# Variants of an antibody Fv against phosphocarrier protein HPr

The target is the phosphocarrier protein HPr from the Terrabacteria group: MPEARVILKNPSGLHARPAAVFVQAANGFTADIILQRDGKEANGKSILAVMGLGAKCGTELVIRAEGEDADQALVTLVELVQAGLGEAS

The starting Fv, with its heavy chain (HC) and light chain (LC) each numbered sequentially, is: VH: EVQLVQSGAEVKKPGSSVKVSCKASGGTFRDLYVSWVRQAPGQGLEWMGGIATIIGTANYAQKFQGRVTITADESTSTAYMELSSLRSEDTAVYYCARSFLFSGTLSISWGQGTLVTVSS VL: NFMLTQPHSVSESPGKTVTISCTRSSGDIWLFFVYWYQQRPGSAPTTVIYRNDERLSGVPDRFSGSIDSSSNSASLTISGLKTEDEADYYCQSREPEKLIYVFGGGTKLTVL

In silico complex, binder last:
């Protein structure tokens, strides 16, 4: 079951436009996407669930993916987080 | 630095297939994304497809979908690209290139290239 | 479904500075990393810039990369030009929703 750990580096974390960027990308894949933060889980394809994690700049996330395109989904989502989720700093 | 060593040059007839290998040495094969890139004589670089080497499905540029198959064998640290139904336009140098799937080590390296010539 | 457009060629004198542009036709260039590759005649490409602006080990600090969101472009800047910098340079990015990589058309750098 593929997973990756990544640290949010953008100022807003998983809020507002950065969360929307993540969710839009996740919905481009058929794999199930699960975000985890210290015992909390969120459907990575749901904007409300993702924002509900309360993940801020500096937070470590675990991204899990399951399905035919899971590897491509993880590569994509990890790179988006590492590049700052579209947020200028 | 991890080295990528590719199989030797090949001369092929139109309609046949070619399979090029790319062996990683001097590092781990896990946590890699291996791309295949070609360059026709006098032309630029063209991405063909790639594969995550952990356990994954290859993905391909639309132009090559249906003709290219990319696979990986973790036990031998080798990735493969097979191109079928060869045409003279497929004459090119074929490169493998690797990058890290989940970055903590930031190294991107290229194989030496494999010349594939398609002629009758 | 996007293109990366580079000038076909650029030239400049030794010791001067050159900038090679890479403009993305659709989608925001800053959402995903841009990479820069150098290719000398008869050789495989080598990576000079990764993750927009980070130099690969062994690349001189006179090479730098940047992103300009207002023009939706990336740039490779080479200061203190040397004749050994004469090569083809390619930018690369990816599609936003699928793991599909795209190269720019390449720029031939001539050092006069």
């Amino acid at each position: 079951m593929p997973e990756a750990r990544v640290i949010l580096k953008n100022p807003s974390g998983l809020h507002a436009r950065p969360a929307a960027v993540f969710v839009q990308a996740a919905n481009g894949f058929t794999a199930d996407i699960i975000l985890q933060r210290d015992g909390k889980e969120a459907n990575g394809k749901s904007i409300l669930a993702v924002m509900g994690l309360g993940a801020k700049c500096g937070t470590e996330l675990v991204i899990r993916a399951e399905g035919e395109d899971a590897d491509q989904a993880l590569v994509t989502l990890v790179e988006l987080v590492q590049a700052g989720l579209g947020e200028a700093s | 630095e991890v080295q990528l060593v590719q199989s030797g040059a090949e001369v092929k007839k139109p309609g046949s297939s070619v399979k090029v290998s790319c062996k990683a040495s001097g590092g781990t094969f896990r946590d890699l994304y291996v791309s295949w890139v070609r360059q026709a004589p006098g032309q630029g670089l063209e991405w063909m497809g790639g594969i995550a080497t952990i356990i994954g499905t290859a993905n391909y540029a639309q132009k090559f979908q249906g003709r290219v198959t990319i696979t990986a064998d973790e036990s031998t640290s080798t990735a493969y690209m097979e191109l079928s139904s060869l045409r003279s336009e497929d004459t090119a140098v074929y490169y493998c290139a690797r990058s890290f799937l989940f970055s903590g080590t930031l190294s991107i390296s290229w194989g030496q290239g494999t010349l594939v010539t398609v002629s009758s | 479904n996007f293109m990366l457009t580079q000038p076909h060629s650029v030239s400049e004198s030794p010791g001067k500075t050159v900038t090679i542009s890479c403009t993305r036709s659709s989608g925001d260039i800053w959402l995903f990393f841009v990479y820069w590759y150098q290719q000398r005649p008869g050789s495989a490409p080598t990576t000079v810039i990764y993750r927009n602006d980070e130099r690969l080990s062994g690349v001189p600090d006179r090479f730098s990369g940047s992103i300009d969101s207002s023009s939706n472009s990336a740039s490779l800047t080479i200061s203190g030009l040397k004749t050994e910098d004469e090569a083809d340079y390619y930018c690369q990015s990816r599609e936003p929703e699928k793991l599909i990589y795209v190269f720019g058309g390449g720029t031939k750098l001539t050092v006069l």

All structures and outcomes here are computed rather than measured, and real binding may differ.

## Round 1: HC p.Ala52Val and LC p.Leu99Tyr

With HC p.Ala52Val in CDR-H2 and LC p.Leu99Tyr in CDR-L3, the variant ranks far below the starting design. Originally, HC Ala52 rests against target Asp71, and LC Leu99 against target Gln72 and Val75. The variant cannot be placed reliably on HPr. Either larger side chain may crowd this helix, but their effects cannot be separated, and neither is kept.

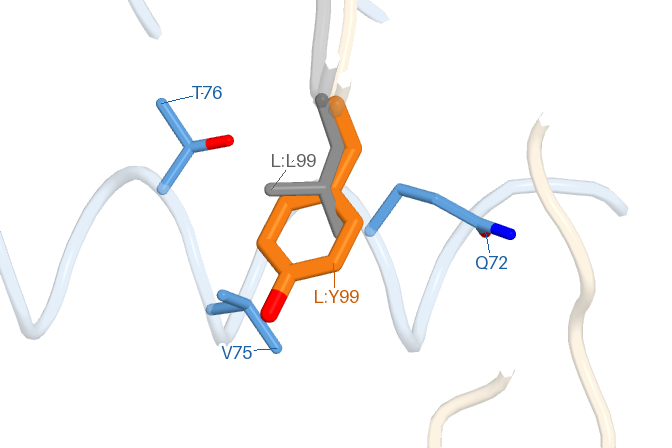
LC p.Leu99Tyr is overlaid on the earlier pose, with the old side chain gray, the new one orange and target Gln72, Val75 and Thr76 blue. The close-ups each come from a single predicted structure, whose polar contacts are dashed; the text goes by what most predictions agree on, which may be fewer bonds.

## Round 2: HC p.Asn59Asp and LC p.Glu97Phe

Together, HC p.Asn59Asp in CDR-H2 and LC p.Glu97Phe in CDR-L3 are expected to enhance affinity. HC Asp59 forms a hydrogen bond with target Gln72, which the asparagine only grazes. LC Glu97 hardly reaches target Gly28 and Phe29, whereas phenylalanine lies against Ala25 and Gly28, small residues that plausibly leave room for a flat ring. Both edits are carried forward.

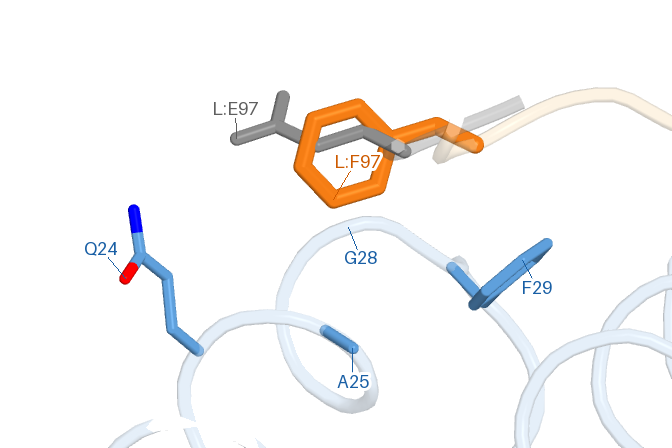
LC p.Glu97Phe is shown beside target Gln24, Ala25, Gly28 and Phe29.

## Round 3: HC p.Phe100Tyr and HC p.Gly104Glu

The CDR-H3 edits HC p.Phe100Tyr and HC p.Gly104Glu give stronger predicted binding than the best design so far, and both are retained. Neither aromatic residue at HC 100 engages HPr consistently. HC Gly104 only brushes target Gln82, but glutamate reaches the positively charged loop residue Lys9 and forms a salt bridge, a plausible though unisolated source of the gain.

Elsewhere, HC Ile55 gains contact with target Gln72, and HC Phe102 gains a backbone hydrogen bond with Gln82 while leaving Leu74. LC Phe97 loses contact with target Ala25.

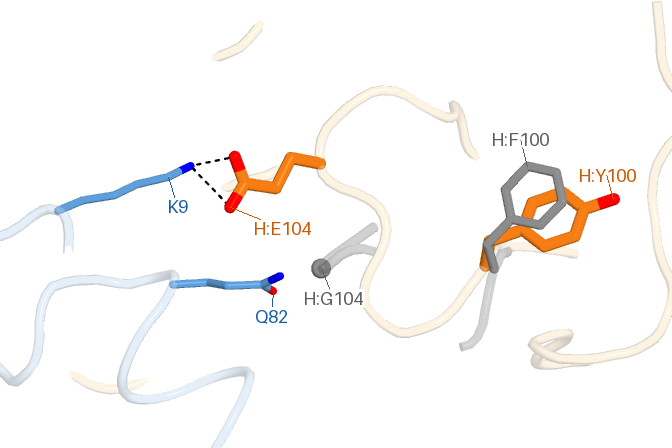
HC p.Gly104Glu and HC p.Phe100Tyr appear with target Lys9 and Gln82, the old binder overlaid on the new pose.

## Round 4: LC p.Trp30Gly

With LC p.Trp30Gly in CDR-L1, predicted affinity is much lower, so tryptophan stays. Its ring covers target Gly86, whereas glycine makes only marginal contact with Ala83 and Gly86. LC Arg51 also loses its hydrogen bond to target Gln82, so the cost in this background may involve changes beyond the missing ring.

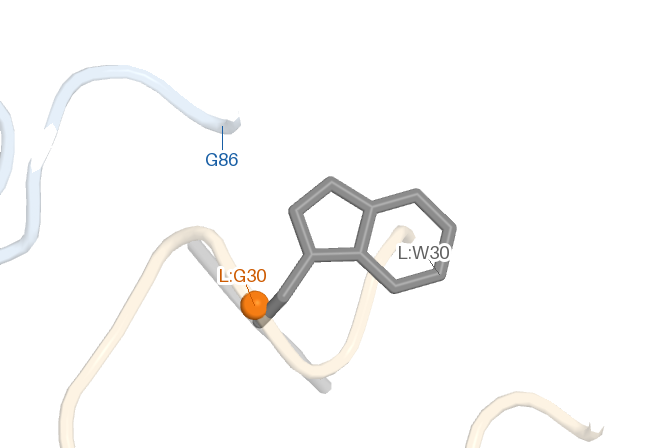
LC p.Trp30Gly is drawn with target Gly86.

## Round 5: LC p.Phe32Tyr

LC p.Phe32Tyr in CDR-L1 comes out far behind in the prediction and is dropped. The phenylalanine sits against target Thr76, Glu79 and Leu80, while the variant yields no trustworthy binding arrangement. Tyrosine adds only a hydroxyl group, which suggests that this site lacks either the space or a polar partner for it.

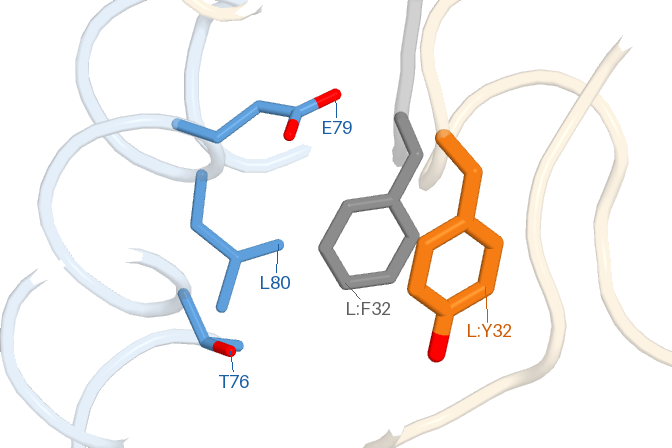
LC p.Phe32Tyr is superimposed on the earlier pose beside target Thr76, Glu79 and Leu80.

## Round 6: LC p.Phe33Tyr and LC p.Arg51Lys

LC p.Phe33Tyr in CDR-L1 and LC p.Arg51Lys in CDR-L2 are together expected to reduce affinity greatly. LC Phe33 contacts target Glu79, Gln82 and Ala83, with a backbone hydrogen bond to Glu79. LC Arg51 hydrogen-bonds to target Gln82, although it lies near the similarly charged Lys9. The variant's placement is too uncertain to show whether the added hydroxyl or the shorter lysine is responsible. Both edits are discarded.

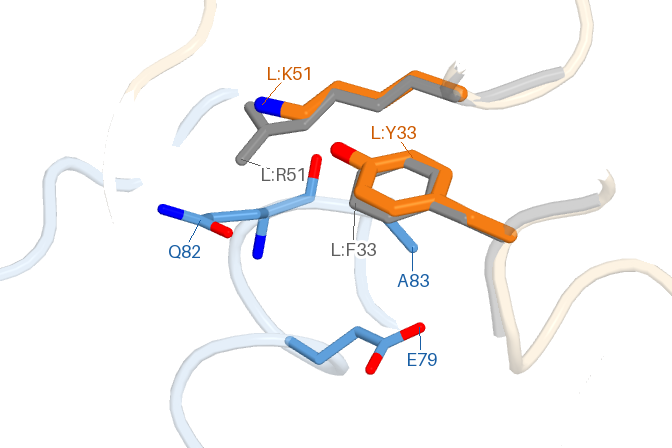
LC p.Phe33Tyr and LC p.Arg51Lys are overlaid on the earlier pose with target Glu79, Gln82 and Ala83.

## Round 7: HC p.Ile55Phe

HC p.Ile55Phe in CDR-H2 ranks higher and joins the best design so far. Isoleucine touches target Asp71, Gln72 and Val75, whereas phenylalanine keeps only Asp71, so the local contacts do not explain the gain. HC Phe102 now meets target Ala4, hinting that the heavy chain may sit more favorably overall.

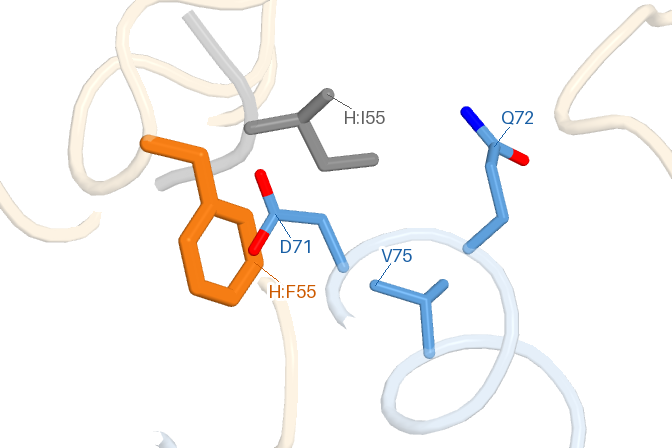
HC p.Ile55Phe is shown with target Asp71, Gln72 and Val75.

## Round 8: HC p.Ser103Asp, LC p.Arg51Tyr and LC p.Phe97Lys

Combining HC p.Ser103Asp in CDR-H3 with LC p.Arg51Tyr and LC p.Phe97Lys makes predicted binding much weaker, and none is kept. HC 103 and LC 51 lose their faint contact with target Gln82, and HC Phe102 loses its backbone hydrogen bond to that residue. LC Phe97 by now spans target Ala25, Gly28 and Phe29, of which lysine misses Ala25. Disruption at either patch could contribute.

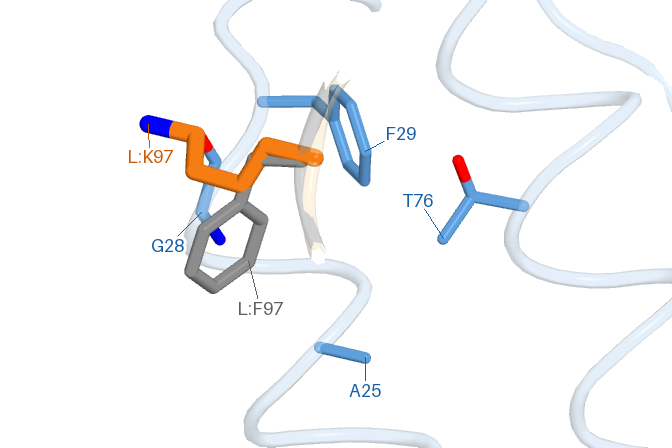
LC p.Phe97Lys appears with target Ala25, Gly28, Phe29 and Thr76.

## Round 9: HC p.Asp59Asn, LC p.Trp30Gly and LC p.Leu56Pro

HC p.Asp59Asn, LC p.Trp30Gly and the CDR-L2 edit LC p.Leu56Pro together come out ahead in the prediction, and all are carried forward. The restored HC Asn59 keeps the hydrogen bond to target Gln72, which evidently needs no charge. LC Gly30 again gives up close contact with target Gly86, and LC 56 has no persistent partner on HPr before or after. Meanwhile, HC Thr57 settles against target Asp71, and HC Glu104 against target Gln82.

The glycine that is so costly in round 4 is therefore tolerated in this different background, although the contacts do not establish why.

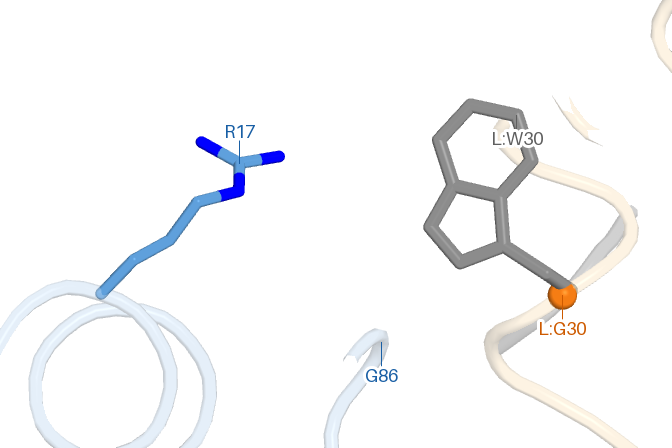
LC p.Trp30Gly is drawn with target Arg17 and Gly86.

## Round 10: LC p.Leu99Ser

LC p.Leu99Ser lowers predicted affinity and is not adopted. Leucine presses against target Val75, while serine merely skims Gln72, Val75 and Thr76. HC Leu101 also loses target Val75, although LC Arg94 gains packing against target Glu79. A small polar residue probably loosens the hydrophobic cover that the two chains form over this valine.

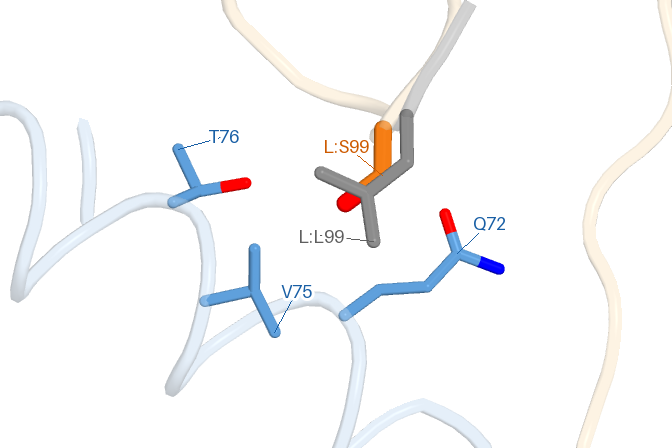
LC p.Leu99Ser is shown beside target Gln72, Val75 and Thr76.

## Round 11: LC p.Phe33Val and LC p.Phe97Leu

The pair LC p.Phe33Val and LC p.Phe97Leu ranks far lower, so both phenylalanines remain. LC Val33 preserves the packing and backbone hydrogen bond at target Glu79 but falls short of Gln82 and Ala83, and LC Leu97 misses target Ala25. HC Phe102 and LC Arg51 also lose their hydrogen bonds to target Gln82. Reduced coverage by the smaller side chains is a likely cause, though neither edit is isolated here.

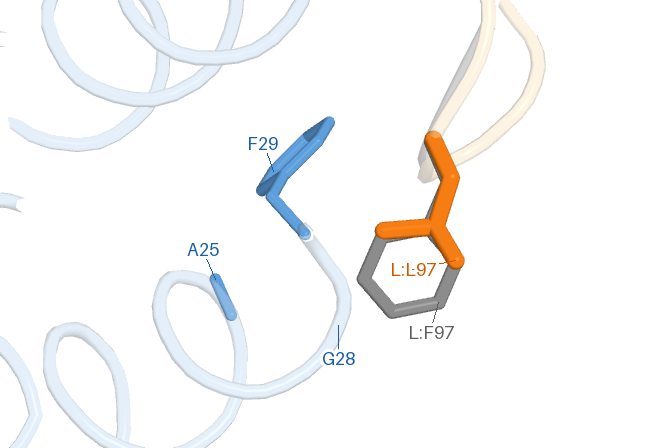
LC p.Phe97Leu appears with target Ala25, Gly28 and Phe29.

## Round 12: LC p.Phe33Val

On its own, LC p.Phe33Val is expected to reduce affinity sharply and is rejected. Valine still touches target Glu79, but loses the backbone hydrogen bond and the contact with Gln82 and Ala83. HC Glu104 parts from target Lys9 and Gln82, and HC Thr57 from target Asp71.

New hydrogen bonds link HC Ser103 to target Gln82 and LC Tyr35 to target Glu79, and LC Leu31 meets target Val21, but these do not compensate. This edit alone could account for round 11.

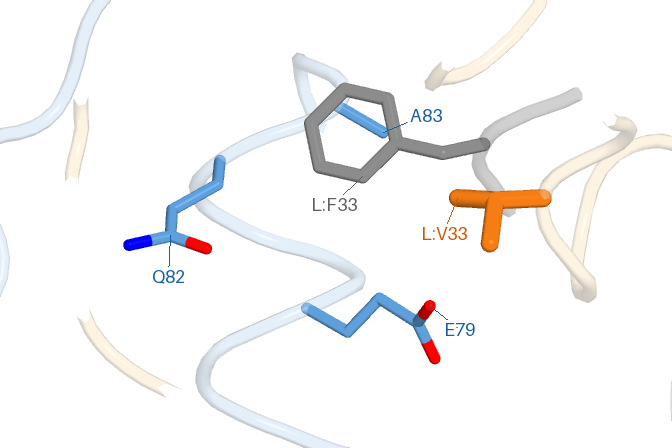
LC p.Phe33Val is drawn with target Glu79, Gln82 and Ala83.

## Round 13: LC p.Phe32Ser and LC p.Phe97Leu

With LC p.Phe32Ser and LC p.Phe97Leu, predicted binding is far weaker, and neither edit is retained. LC Ser32 scarcely reaches target Glu79 and abandons Thr76 and Leu80, while LC Leu97 again keeps target Gly28 and Phe29 without Ala25. The more extensive loss of packing points to serine as the likelier cause, without proving it.

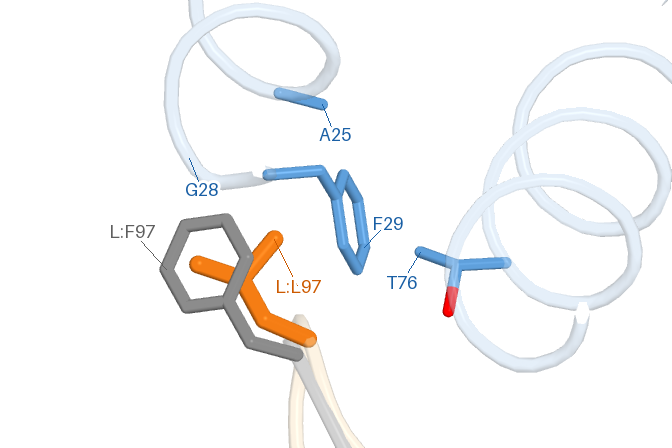
LC p.Phe97Leu is shown with target Ala25, Gly28, Phe29 and Thr76.

## Round 14: HC p.Phe55Ile and LC p.Tyr101Trp

HC p.Phe55Ile with the CDR-L3 edit LC p.Tyr101Trp comes out behind in the prediction, and both are set aside. HC Phe55 at this stage contacts target Pro2 and Asp71, whereas isoleucine reaches only Asp71. LC 101 loses its slight contact with target Glu79, against which LC Arg94 gains packing. The result agrees with the preference for phenylalanine in round 7, though tryptophan may also contribute.

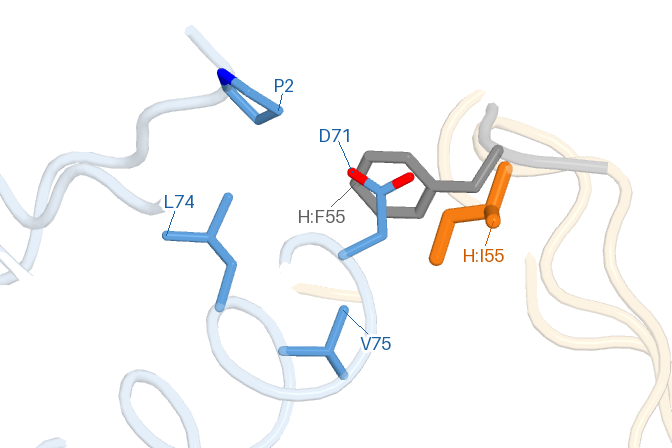
HC p.Phe55Ile appears beside target Pro2, Asp71, Leu74 and Val75.

## Round 15: LC p.Phe33Ser

LC p.Phe33Ser gives much lower predicted affinity and is dropped. The backbone hydrogen bond to target Glu79 survives, but the packing against Glu79, Gln82 and Ala83 disappears. This implies that the bond is insufficient without the broad nonpolar surface of the ring.

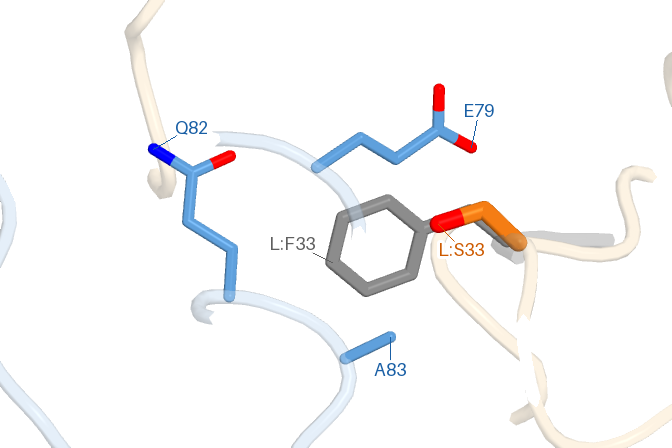
LC p.Phe33Ser is drawn with target Glu79, Gln82 and Ala83.

## Round 16: LC p.Phe97Gln

LC p.Phe97Gln leaves predicted affinity essentially unchanged, and the best design so far keeps phenylalanine. Glutamine loses target Ala25 but still lies against Gly28 and Phe29, adding a hydrogen bond to the Gly28 backbone. That polar interaction may offset the lost packing.

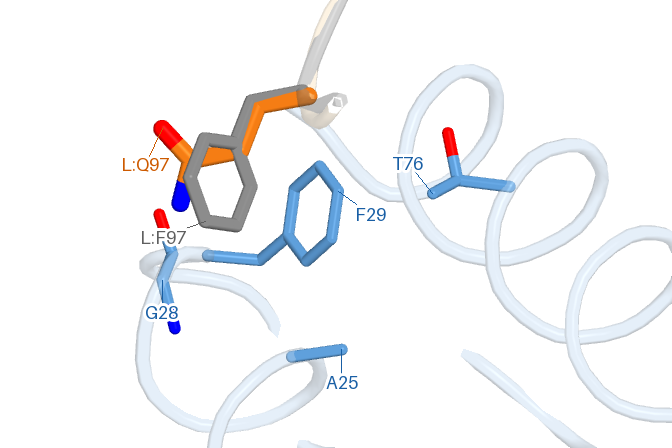
LC p.Phe97Gln is shown with target Ala25, Gly28, Phe29 and Thr76.

## The resulting design and what HPr favors

The best design overall comes from round 9 and ranks far above the start. It carries HC p.Ile55Phe, p.Phe100Tyr and p.Gly104Glu, together with LC p.Trp30Gly, p.Leu56Pro and p.Glu97Phe, and its interface is predicted with confidence.

Its sequence is: VH: EVQLVQSGAEVKKPGSSVKVSCKASGGTFRDLYVSWVRQAPGQGLEWMGGIATIFGTANYAQKFQGRVTITADESTSTAYMELSSLRSEDTAVYYCARSYLFSETLSISWGQGTLVTVSS VL: NFMLTQPHSVSESPGKTVTISCTRSSGDIGLFFVYWYQQRPGSAPTTVIYRNDERPSGVPDRFSGSIDSSSNSASLTISGLKTEDEADYYCQSREPFKLIYVFGGGTKLTVL

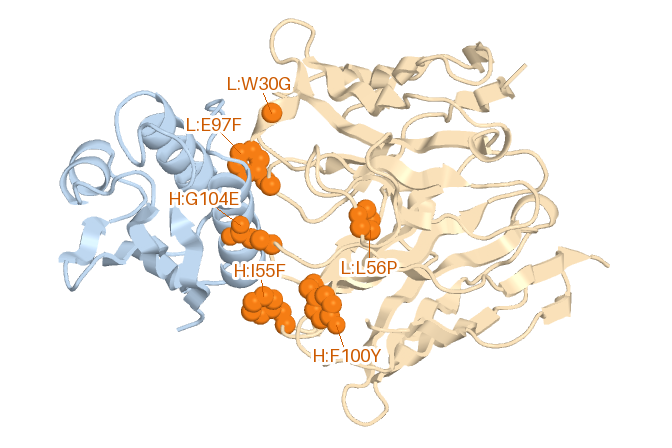
The whole complex shows HPr in pale blue and the Fv in pale orange, with side chains that differ from the start as orange spheres.

The predictions favor nonpolar coverage of the target helix from Asp71 to Ala83. The clearest preference is for phenylalanine at LC 32 and LC 33, around target Glu79. Leucines at LC 99 and HC 101 cover target Val75, and HC Phe102 spans target Ala4, Leu74, Val75 and Val78. Phenylalanine is also preferred to isoleucine at HC 55, beside target Pro2 and Asp71.

Polar partners complete the modelled interface. LC Arg94 pairs with target Glu79 and hydrogen-bonds to Thr76, while HC Glu104 pairs with target Lys9. HC Thr57 and HC Asn59 hydrogen-bond to target Asp71 and Gln72 respectively, and LC Arg51 and HC Phe102 to target Gln82. Over target Gly28 and Phe29, LC 97 accepts phenylalanine or glutamine about equally.

The predictions disfavor tyrosine at LC 32, valine or serine at LC 33, and serine at LC 99. Glycine at LC 30 calls for caution, since it is costly as a single edit in one background yet present in the highest-ranked design.